Engineer: The target is a sigma-70 family RNA polymerase sigma factor from Heliobacteriaceae: MEEKWNDALIDRCRNGDREALGILLEGLQKPIYNLCYRLLNHREDARDAAQEVLIRICRSLSQFRGQSRFSTWAYRLATNHCIDRMRRNKPTALSLEQDPAGIRAAESTGPPDPAASAVIVRERAERVREAVASLPEHYRVVIALYHLDELSYSEIADVLNVPKKTVETRLYRAKSLLRESLRDLAEKGGDLL

The starting nanobody, numbered sequentially along its chain, is: QVQLVESGGGLVQAGGSLRLSCAASGRTDNVLYIGWFRQAPGKERDIVAAIFELIPTTYYADSVKGRFTISRDNAKNTVYLQMNSLKPEDTAVYYCNAPLWDSTTGRDVDSWGQGTQVTVSS

Predicted starting complex, target first:
Amino acid sequence: MEEKWNDALIDRCRNGDREALGILLEGLQKPIYNLCYRLLNHREDARDAAQEVLIRICRSLSQFRGQSRFSTWAYRLATNHCIDRMRRNKPTALSLEQDPAGIRAAESTGPPDPAASAVIVRERAERVREAVASLPEHYRVVIALYHLDELSYSEIADVLNVPKKTVETRLYRAKSLLRESLRDLAEKGGDLL
Amino acid sequence: QVQLVESGGGLVQAGGSLRLSCAASGRTDNVLYIGWFRQAPGKERDIVAAIFELIPTTYYADSVKGRFTISRDNAKNTVYLQMNSLKPEDTAVYYCNAPLWDSTTGRDVDSWGQGTQVTVSS
């Protein structure tokens, strides 16, 4: 399912097409931010990380030679940057992302009523995010990449530079840990990652 | 292919202000961003701020947020870094950087200025 970063757009960029370069950079902003947010669980950190990733992409654009999908290459740069930030900061799950005003990205689903339903959904989303943020780094990273819904297991393996079997094992163990962490939510019919 | 000339560095006391200028000339039409980097003695060159040419986006490093402002004057083809509330840890050589794609050679051209010294006394 190739969509945002098709070969035609990339070929235009390689030929110095300024409009294509602008389209590419603008299109990268949201996907890169979303990945950084899933890894860092803090809006301001994710925004800063995503902007620095855009700079790194700009400085490295000639290094993309079509050996993989462009999205895989870009996500590798973003993942590596975010891992470096996680190791510098060593945040707790709550300090990673505790936006008391709520998660504004989740407000895009702002339902009319009932308000009790909206509160329950927000509480479940926060519980899930906190559980993911509490995972060991290598489980948290594979879960974040898995939830992009754009990467195959093989592509996740390429991003992480590990065998595909390692991705499968890490996902299995990460999901098991999340099920234990979120047991009461699952008993109430909640969704797990 | 792009020539970058920095100016505006100098010696200033802590709490003071300086404005750096980066004048760009030559082939500027394919520049992806113009940015400021700094290198303190014994350290690697770190990004400080950048202004993207093709999207309305700016970047600031955490260490300078709220104190530094990057801006562009397109008529003069010049990018400015306004540095306020300077601290001794801001002491470094500041470089302007402008990567561009050179379709003639098929290579990125990573243009840097000569650097301008900023020294902040305590």
């Amino acid at each position: 399912m190739e969509e945002k970063w098709n070969d035609a757009l990339i070929d235009r960029c390689r030929n110095g097409d300024r409009e294509a370069l602008g389209i590419l950079l603008e299109g990268l902003q949201k996907p890169i931010y979303n990945l950084c947010y899933r890894l860092l669980n803090h809006r301001e950190d994710a925004r800063d990380a995503a902007q620095e990733v855009l700079i790194r992409i700009c400085r490295s654009l000639s290094q993309f030679r079509g050996q993989s999908r462009f999205s895989t290459w870009a996500y590798r740069l973003a993942t590596n940057h975010c891992i470096d930030r996680m190791r510098r900061n060593k945040p707790t799950a709550l300090s990673l992302e505790q936006d008391p005003a709520g998660i504004r990205a989740a407000e895009s689903t702002g339902p009319p009523d009932p308000a009790a339903s909206a509160v329950i959904v927000r509480e479940r989303a926060e519980r899930v995010r906190e559980a993911v943020a509490s995972l060991p780094e290598h489980y948290r990273v594979v879960i974040a990449l898995y939830h992009l819904d754009e990467l195959s297991y093989s592509e996740i393996a390429d991003v992480l530079n590990v065998p595909k079997k390692t991705v499968e094992t890490r996902l299995y163990r990460a999901k098991s840990l999340l099920r234990e962490s979120l047991r009461d939510l699952a008993e109430k019919g909640g969704d797990l990652l | 292919q792009v020539q970058l000339v920095e100016s505006g560095g100098g010696l200033v006391q802590a709490g003071g202000s300086l404005r750096l200028s980066c004048a760009a000339s030559g082939r500027t039409d394919n520049v992806l961003y113009i940015g400021w980097f700094r290198q303190a003695p014994g350290k690697e060159r770190d990004i400080v701020a950048a202004i993207f040419e093709l999207i309305p986006t700016t970047y600031y490093a955490d260490s300078v947020k709220g104190r530094f402002t990057i801006s562009r004057d397109n008529a003069k083809n010049t990018v400015y870094l306004q540095m306020n509330s300077l601290k001794p840890e801001d002491t470094a050589v500041y470089y302007c950087n402008a990567p561009l794609w050179d379709s003639t050679t098929g290579r990125d051209v990573d243009s840097w200025g000569q650097g301008t010294q900023v020294t902040v006394s305590s």

Where do they meet?

Analyst: On a helical face of the target, where hydrophobic Leu21, Leu25, Leu54, Ile55 and Cys58 lie among charged residues such as Arg18, Glu52 and Arg59. All three binder CDRs and some framework residues take part. Every structure and outcome here is a model's prediction, and real binding may differ.

Engineer: What does Phe52Ala in the binder's CDR2 do?

Analyst: It is predicted to impair binding severely. Phe52 rests against target Leu54 and Ile55, and the mutant has no reliable placement. Alanine probably leaves that hydrophobic patch uncovered. The starting design remains the baseline.

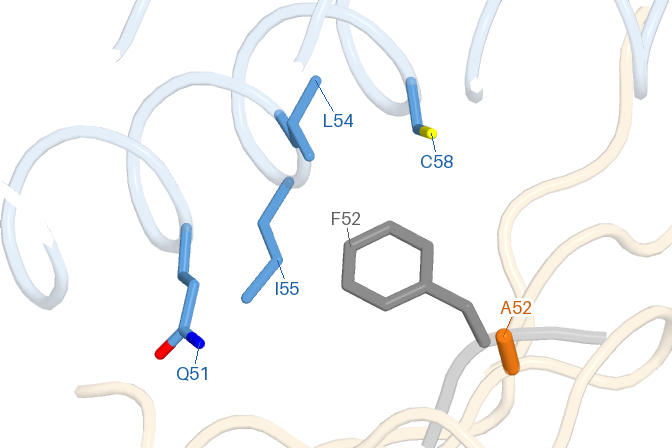
Phe52Ala laid onto the baseline pose, with the old side chain gray, the new one orange, and target Leu54, Ile55 and Cys58 blue. The close-ups each come from a single predicted structure, whose polar contacts are dashed; the discussion ignores those that don't recur across predictions.

Engineer: And Phe52Ile and Leu54Pro, with Trp101Tyr and Asp108Gln in CDR3?

Analyst: That mutant comes out far behind, without a dependable pose. In the baseline, binder Leu54 lies against target Arg18, Leu21, Gly22 and Leu25, while Trp101 and Asp108 meet target Ser62. Proline could distort CDR2 and isoleucine lacks Phe52's ring, but neither effect is isolated.

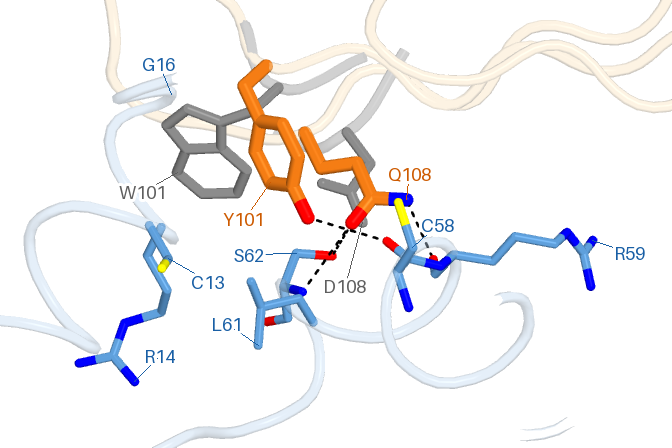
Trp101Tyr and Asp108Gln near target Arg14, Arg59 and Ser62.

Engineer: What about Phe52Trp alone?

Analyst: The calculation strongly disfavors it and settles on no clear pose. Tryptophan is still aromatic, so the likely problem is its bulk against target Leu54 and Ile55.

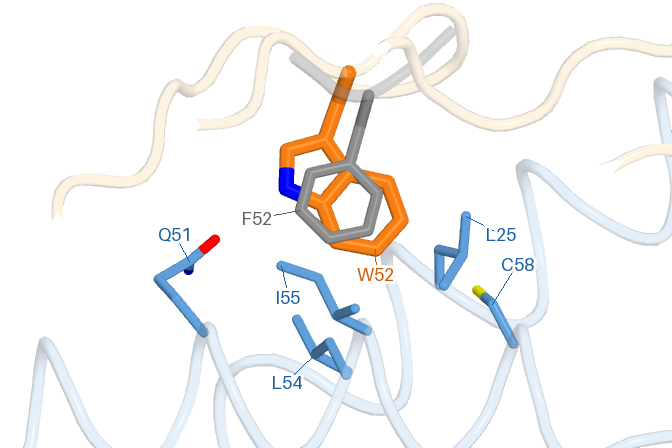
Phe52Trp beside target Leu25, Leu54, Ile55 and Cys58.

Engineer: How does Tyr33Phe in CDR1 fare with Trp101Tyr?

Analyst: The prediction is essentially level, so the baseline stays. Phe33 still covers target Ile55, Cys58 and Arg59, but loses tyrosine's hydrogen bond to Arg59. Tyr101 gives up a hydrogen bond to the target's Arg14 backbone and adds contact with Leu61, while binder Ser103 gains a bond to the target's Asn15 backbone. Gains and losses may cancel.

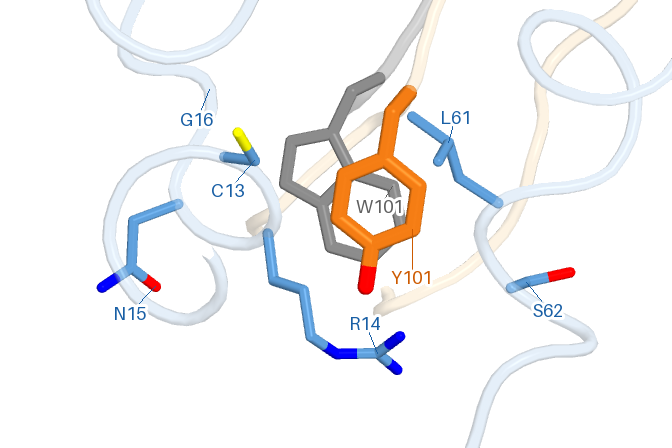
Trp101Tyr near target Arg14, Asn15, Leu61 and Ser62.

Engineer: What happens with Asp29Thr and Tyr33His, both in CDR1?

Analyst: The modelled interaction gets weaker, and the binder sits differently. Asp29's backbone hydrogen bond to target Arg18 disappears, and His33 meets target Ser176, Arg179 and Glu180 instead of the original patch. A smaller, more polar ring may suit that patch less well, though either substitution could be responsible.

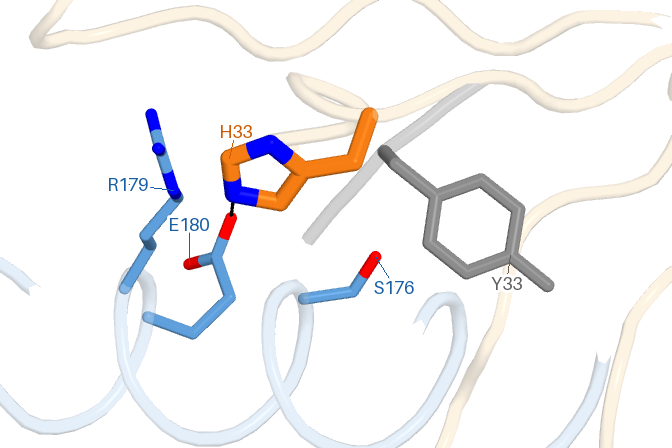
Tyr33His near target Ser176, Arg179 and Glu180, with the old binder laid onto the new pose.

Engineer: And Phe52Glu with Glu53Gln?

Analyst: They come out far behind, with no trustworthy pose. Glutamate would put a charge against target Leu54 and Ile55, which is probably costly, and neutral glutamine cannot keep Glu53's salt bridge to target Arg18.

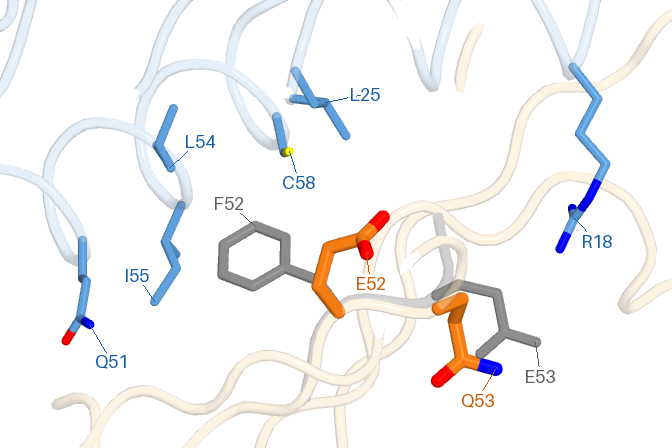
Phe52Glu and Glu53Gln laid onto the baseline pose near target Arg18, Leu54 and Ile55.

Engineer: How about the binder's Leu54Val with Asp108Tyr?

Analyst: Predicted binding is badly impaired, and the placement is uncertain. Valine may fall short of target Leu21 and Leu25, or tyrosine may crowd the spot where Asp108 hydrogen-bonds to target Ser62.

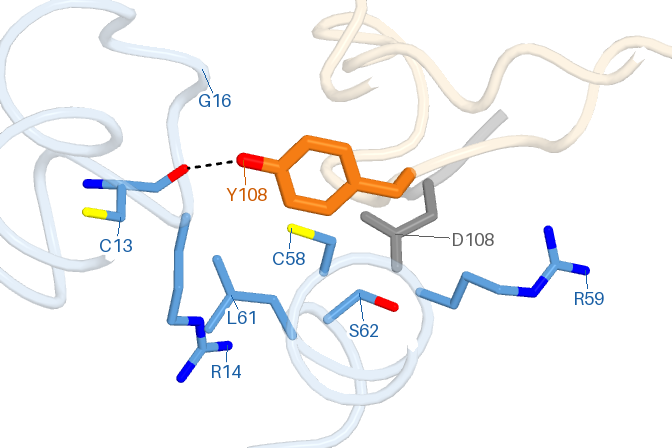
Asp108Tyr near target Arg59, Leu61 and Ser62.

Engineer: What comes of combining Tyr33Phe, Glu53Leu, Pro99Val and Trp101Tyr?

Analyst: This mutant is favored by the calculation and becomes the baseline. In CDR3, Val99 leans on target Arg59, where proline had no steady contact. Leu53 loses the salt bridge to target Arg18 and finds no lasting partner. Phe33 and Tyr101 make the same contacts as when that pair came out level, so the gain seems to need Val99, Leu53 or both. Valine may suit the nonpolar stem of the arginine.

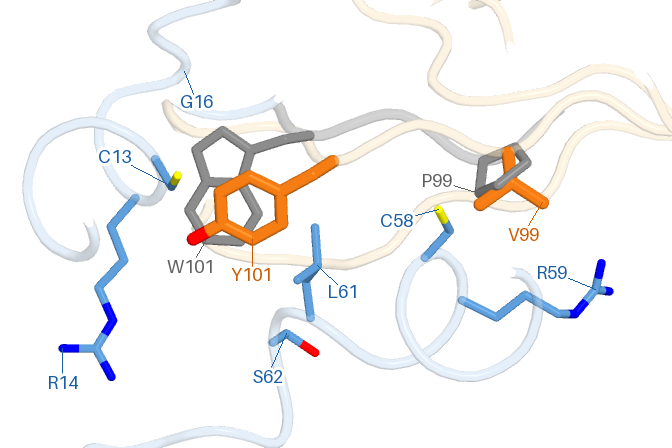
Trp101Tyr and Pro99Val near target Arg14, Arg59 and Leu61.

Engineer: From there, what about Val31Phe, Phe52Tyr, Asp108Ser and Asp110Ser?

Analyst: The modelled interaction gets much weaker, and no convincing pose emerges. Val31 in CDR1 only grazes target Arg18. Tyr52 would bring a hydroxyl to the hydrophobic patch, Ser108 might lose hydrogen bonds to target Leu61 and Ser62, and Ser110 cannot keep the salt bridge to target Arg59. Any of these could contribute.

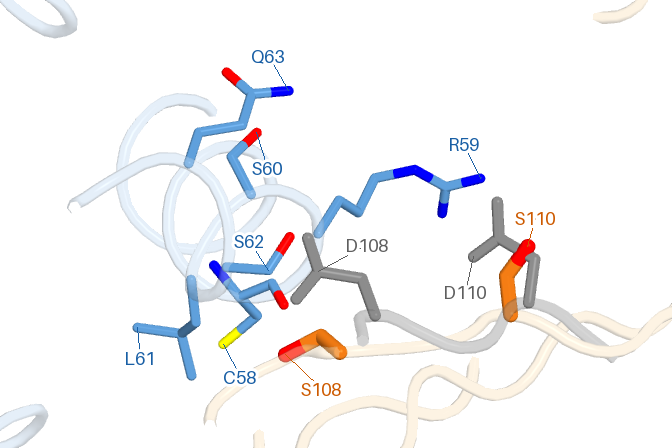
Asp108Ser and Asp110Ser laid onto the baseline pose near target Arg59, Leu61 and Ser62.

Engineer: And Phe52Ala with Asp108Thr?

Analyst: The pair is heavily disfavored and cannot be placed reliably. Alanine removes the ring that now covers target Leu54, Ile55 and Cys58. Its earlier effect alone could account for this, so the mutant says little about threonine.

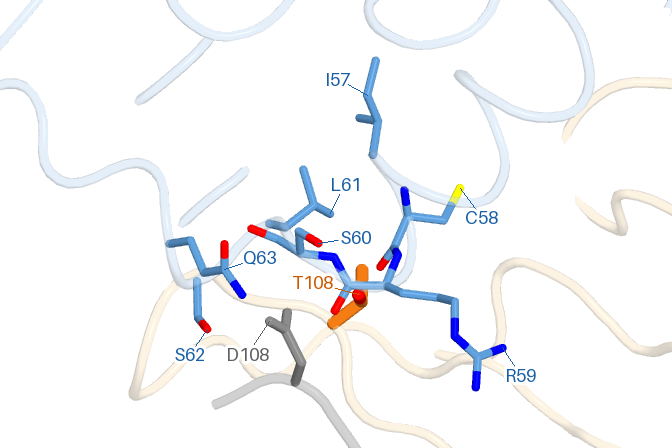
Asp108Thr laid onto the baseline pose near target Arg59, Ser60 and Ser62.

Engineer: What do Tyr59Arg in CDR2 and Asp110Gly in CDR3 do?

Analyst: They are predicted to impair binding greatly, leaving the pose unresolved. Binder Tyr59 lies across target Gln51, Glu52 and Ile55 and hydrogen-bonds to Glu52. Arginine could pair with that glutamate but may not replace the ring's packing, and glycine removes the salt bridge to target Arg59.

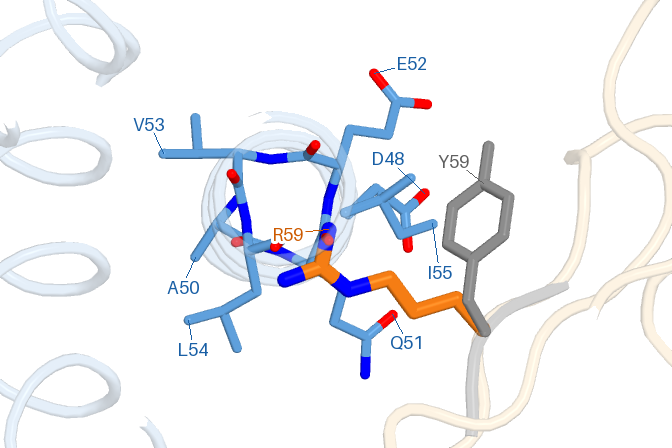
Tyr59Arg laid onto the baseline pose near target Gln51, Glu52 and Ile55.

Engineer: How does the binder's Ile55Leu fare with Asp110Pro?

Analyst: It comes out far behind, with no settled pose. Leucine's different branching might spoil CDR2's fit against target Leu25, Glu26 and Gln29. Proline removes the charge facing target Arg59 and may also bend CDR3. The effects cannot be separated.

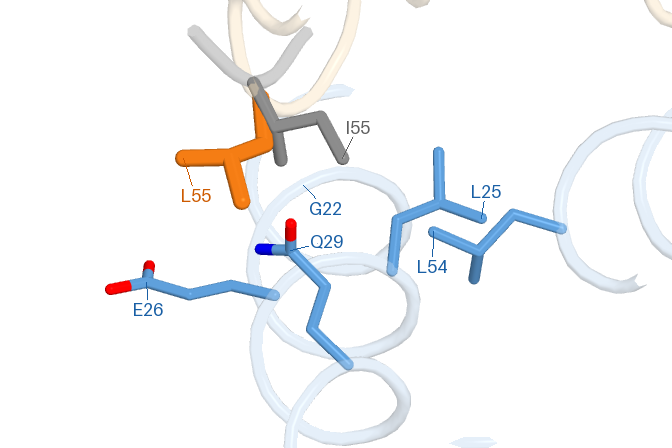
Ile55Leu laid onto the baseline pose near target Leu25, Glu26 and Gln29.

Engineer: What about Asp108Thr alone?

Analyst: It is predicted to improve binding and joins the baseline. Aspartate touches the target from Arg59 to Ser62; threonine keeps the Arg59 packing and bonds to Ser62 through its own backbone. Binder Tyr101 also gains a hydrogen bond to the target's Arg14 backbone. A small neutral residue may be easier to bury here. This also points to Phe52Ala as the problem in their earlier pairing.

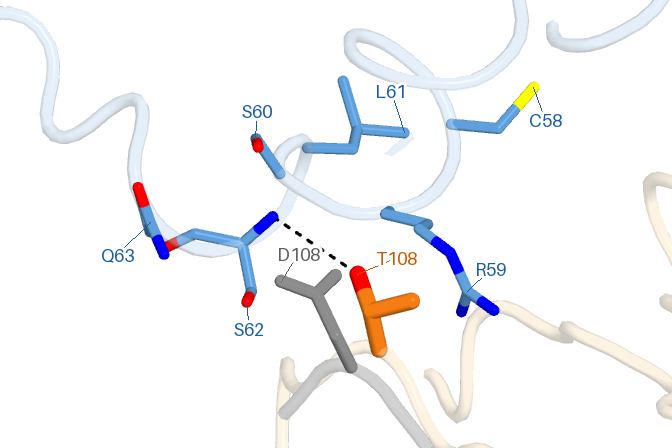
Asp108Thr beside target Arg59, Ser60, Leu61 and Ser62.

Engineer: And Leu100Arg with Val109Glu in CDR3?

Analyst: The modelled interaction gets stronger, and both are carried forward. Neither position steadily touches the target before or after, and binder Tyr101 loses contact with target Ser62, so the contacts do not explain the gain.

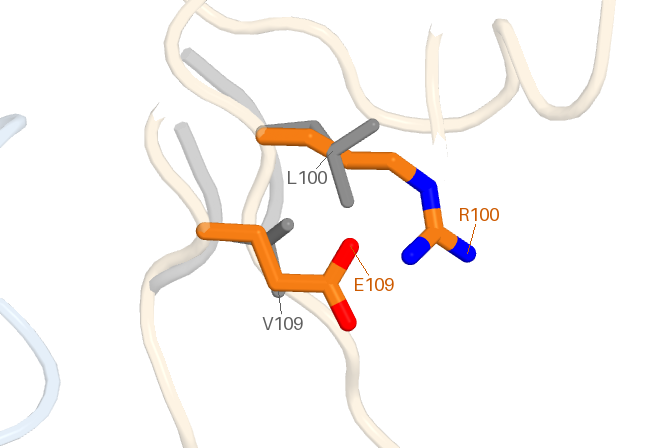
Leu100Arg and Val109Glu, with no target residue close enough to be drawn.

Engineer: What happens with Phe33Asp and Phe52Asp?

Analyst: The calculation disfavors them sharply and finds no credible pose. Both rings cover target Ile55 and Cys58, and short, charged side chains are probably a poor match for that nonpolar surface.

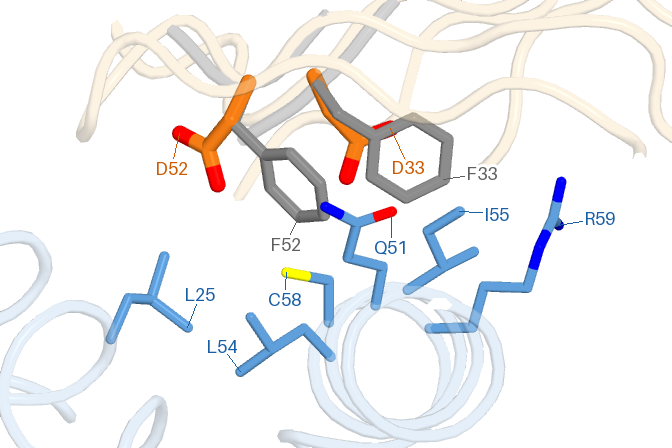
Phe33Asp and Phe52Asp laid onto the baseline pose near target Leu54, Ile55, Cys58 and Arg59.

Engineer: How about Thr57Ser in CDR2 with Tyr101Leu?

Analyst: Predicted binding is about unchanged, and neither is kept. Ser57 hydrogen-bonds to target Gln51 instead of Gln29. Leu101 trades target Arg14 and Leu61 for Leu21, which binder Leu32 now also touches. The new hydrophobic packing may offset the lost contacts.

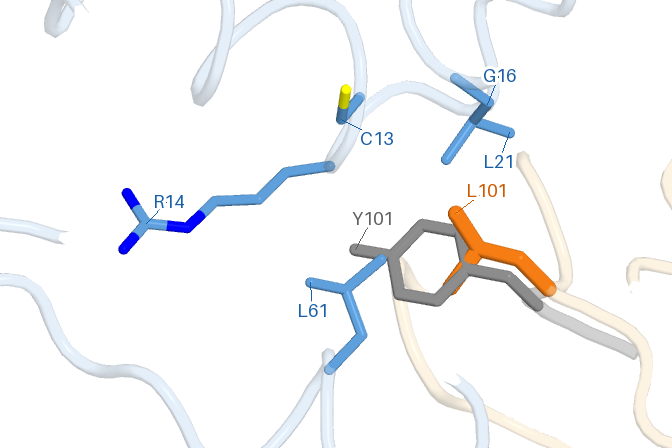
Tyr101Leu near target Arg14, Leu21 and Leu61.

Engineer: Which design is best overall?

Analyst: The one carrying Tyr33Phe, Glu53Leu, Pro99Val, Leu100Arg, Trp101Tyr, Asp108Thr and Val109Glu, which comes out far ahead of the start, with a confidently predicted interface: QVQLVESGGGLVQAGGSLRLSCAASGRTDNVLFIGWFRQAPGKERDIVAAIFLLIPTTYYADSVKGRFTISRDNAKNTVYLQMNSLKPEDTAVYYCNAVRYDSTTGRTEDSWGQGTQVTVSS

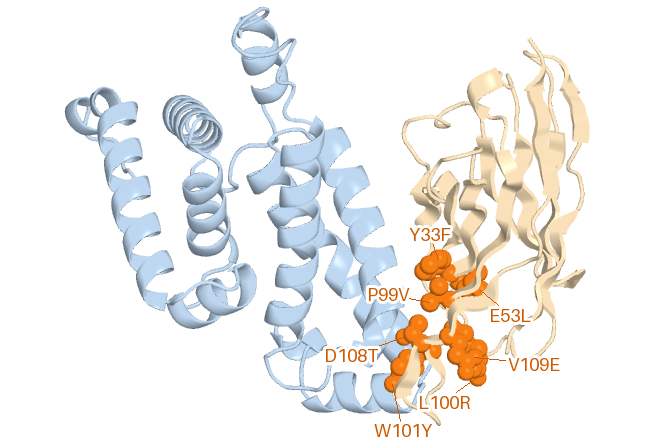
The final complex, with the target pale blue, the binder pale orange, and side chains that differ from the start as orange spheres.

Engineer: So what does this target want from a binder?

Analyst: The predictions favor phenylalanine at binder position 52, against target Leu54, Ile55 and Cys58, with phenylalanine or tyrosine at 33 alongside. Around target Arg59, the favored design has a hydrogen bond from Asn97, compact side chains at Val99 and Thr108, and a salt bridge from Asp110. It also keeps the binder's aliphatic Leu54 and Ile55 near target Leu21 and Leu25, and its aromatic Tyr59 by target Glu52. Support for those three and Asp110 comes only from combined substitutions. Position 101 seems to accept several large hydrophobic residues, and Glu53's salt bridge appears dispensable.

The predictions argue against shrinking or enlarging Phe52 and, less directly, against putting charge on the hydrophobic patch, placing proline at contact positions, or removing the negative charge at 110.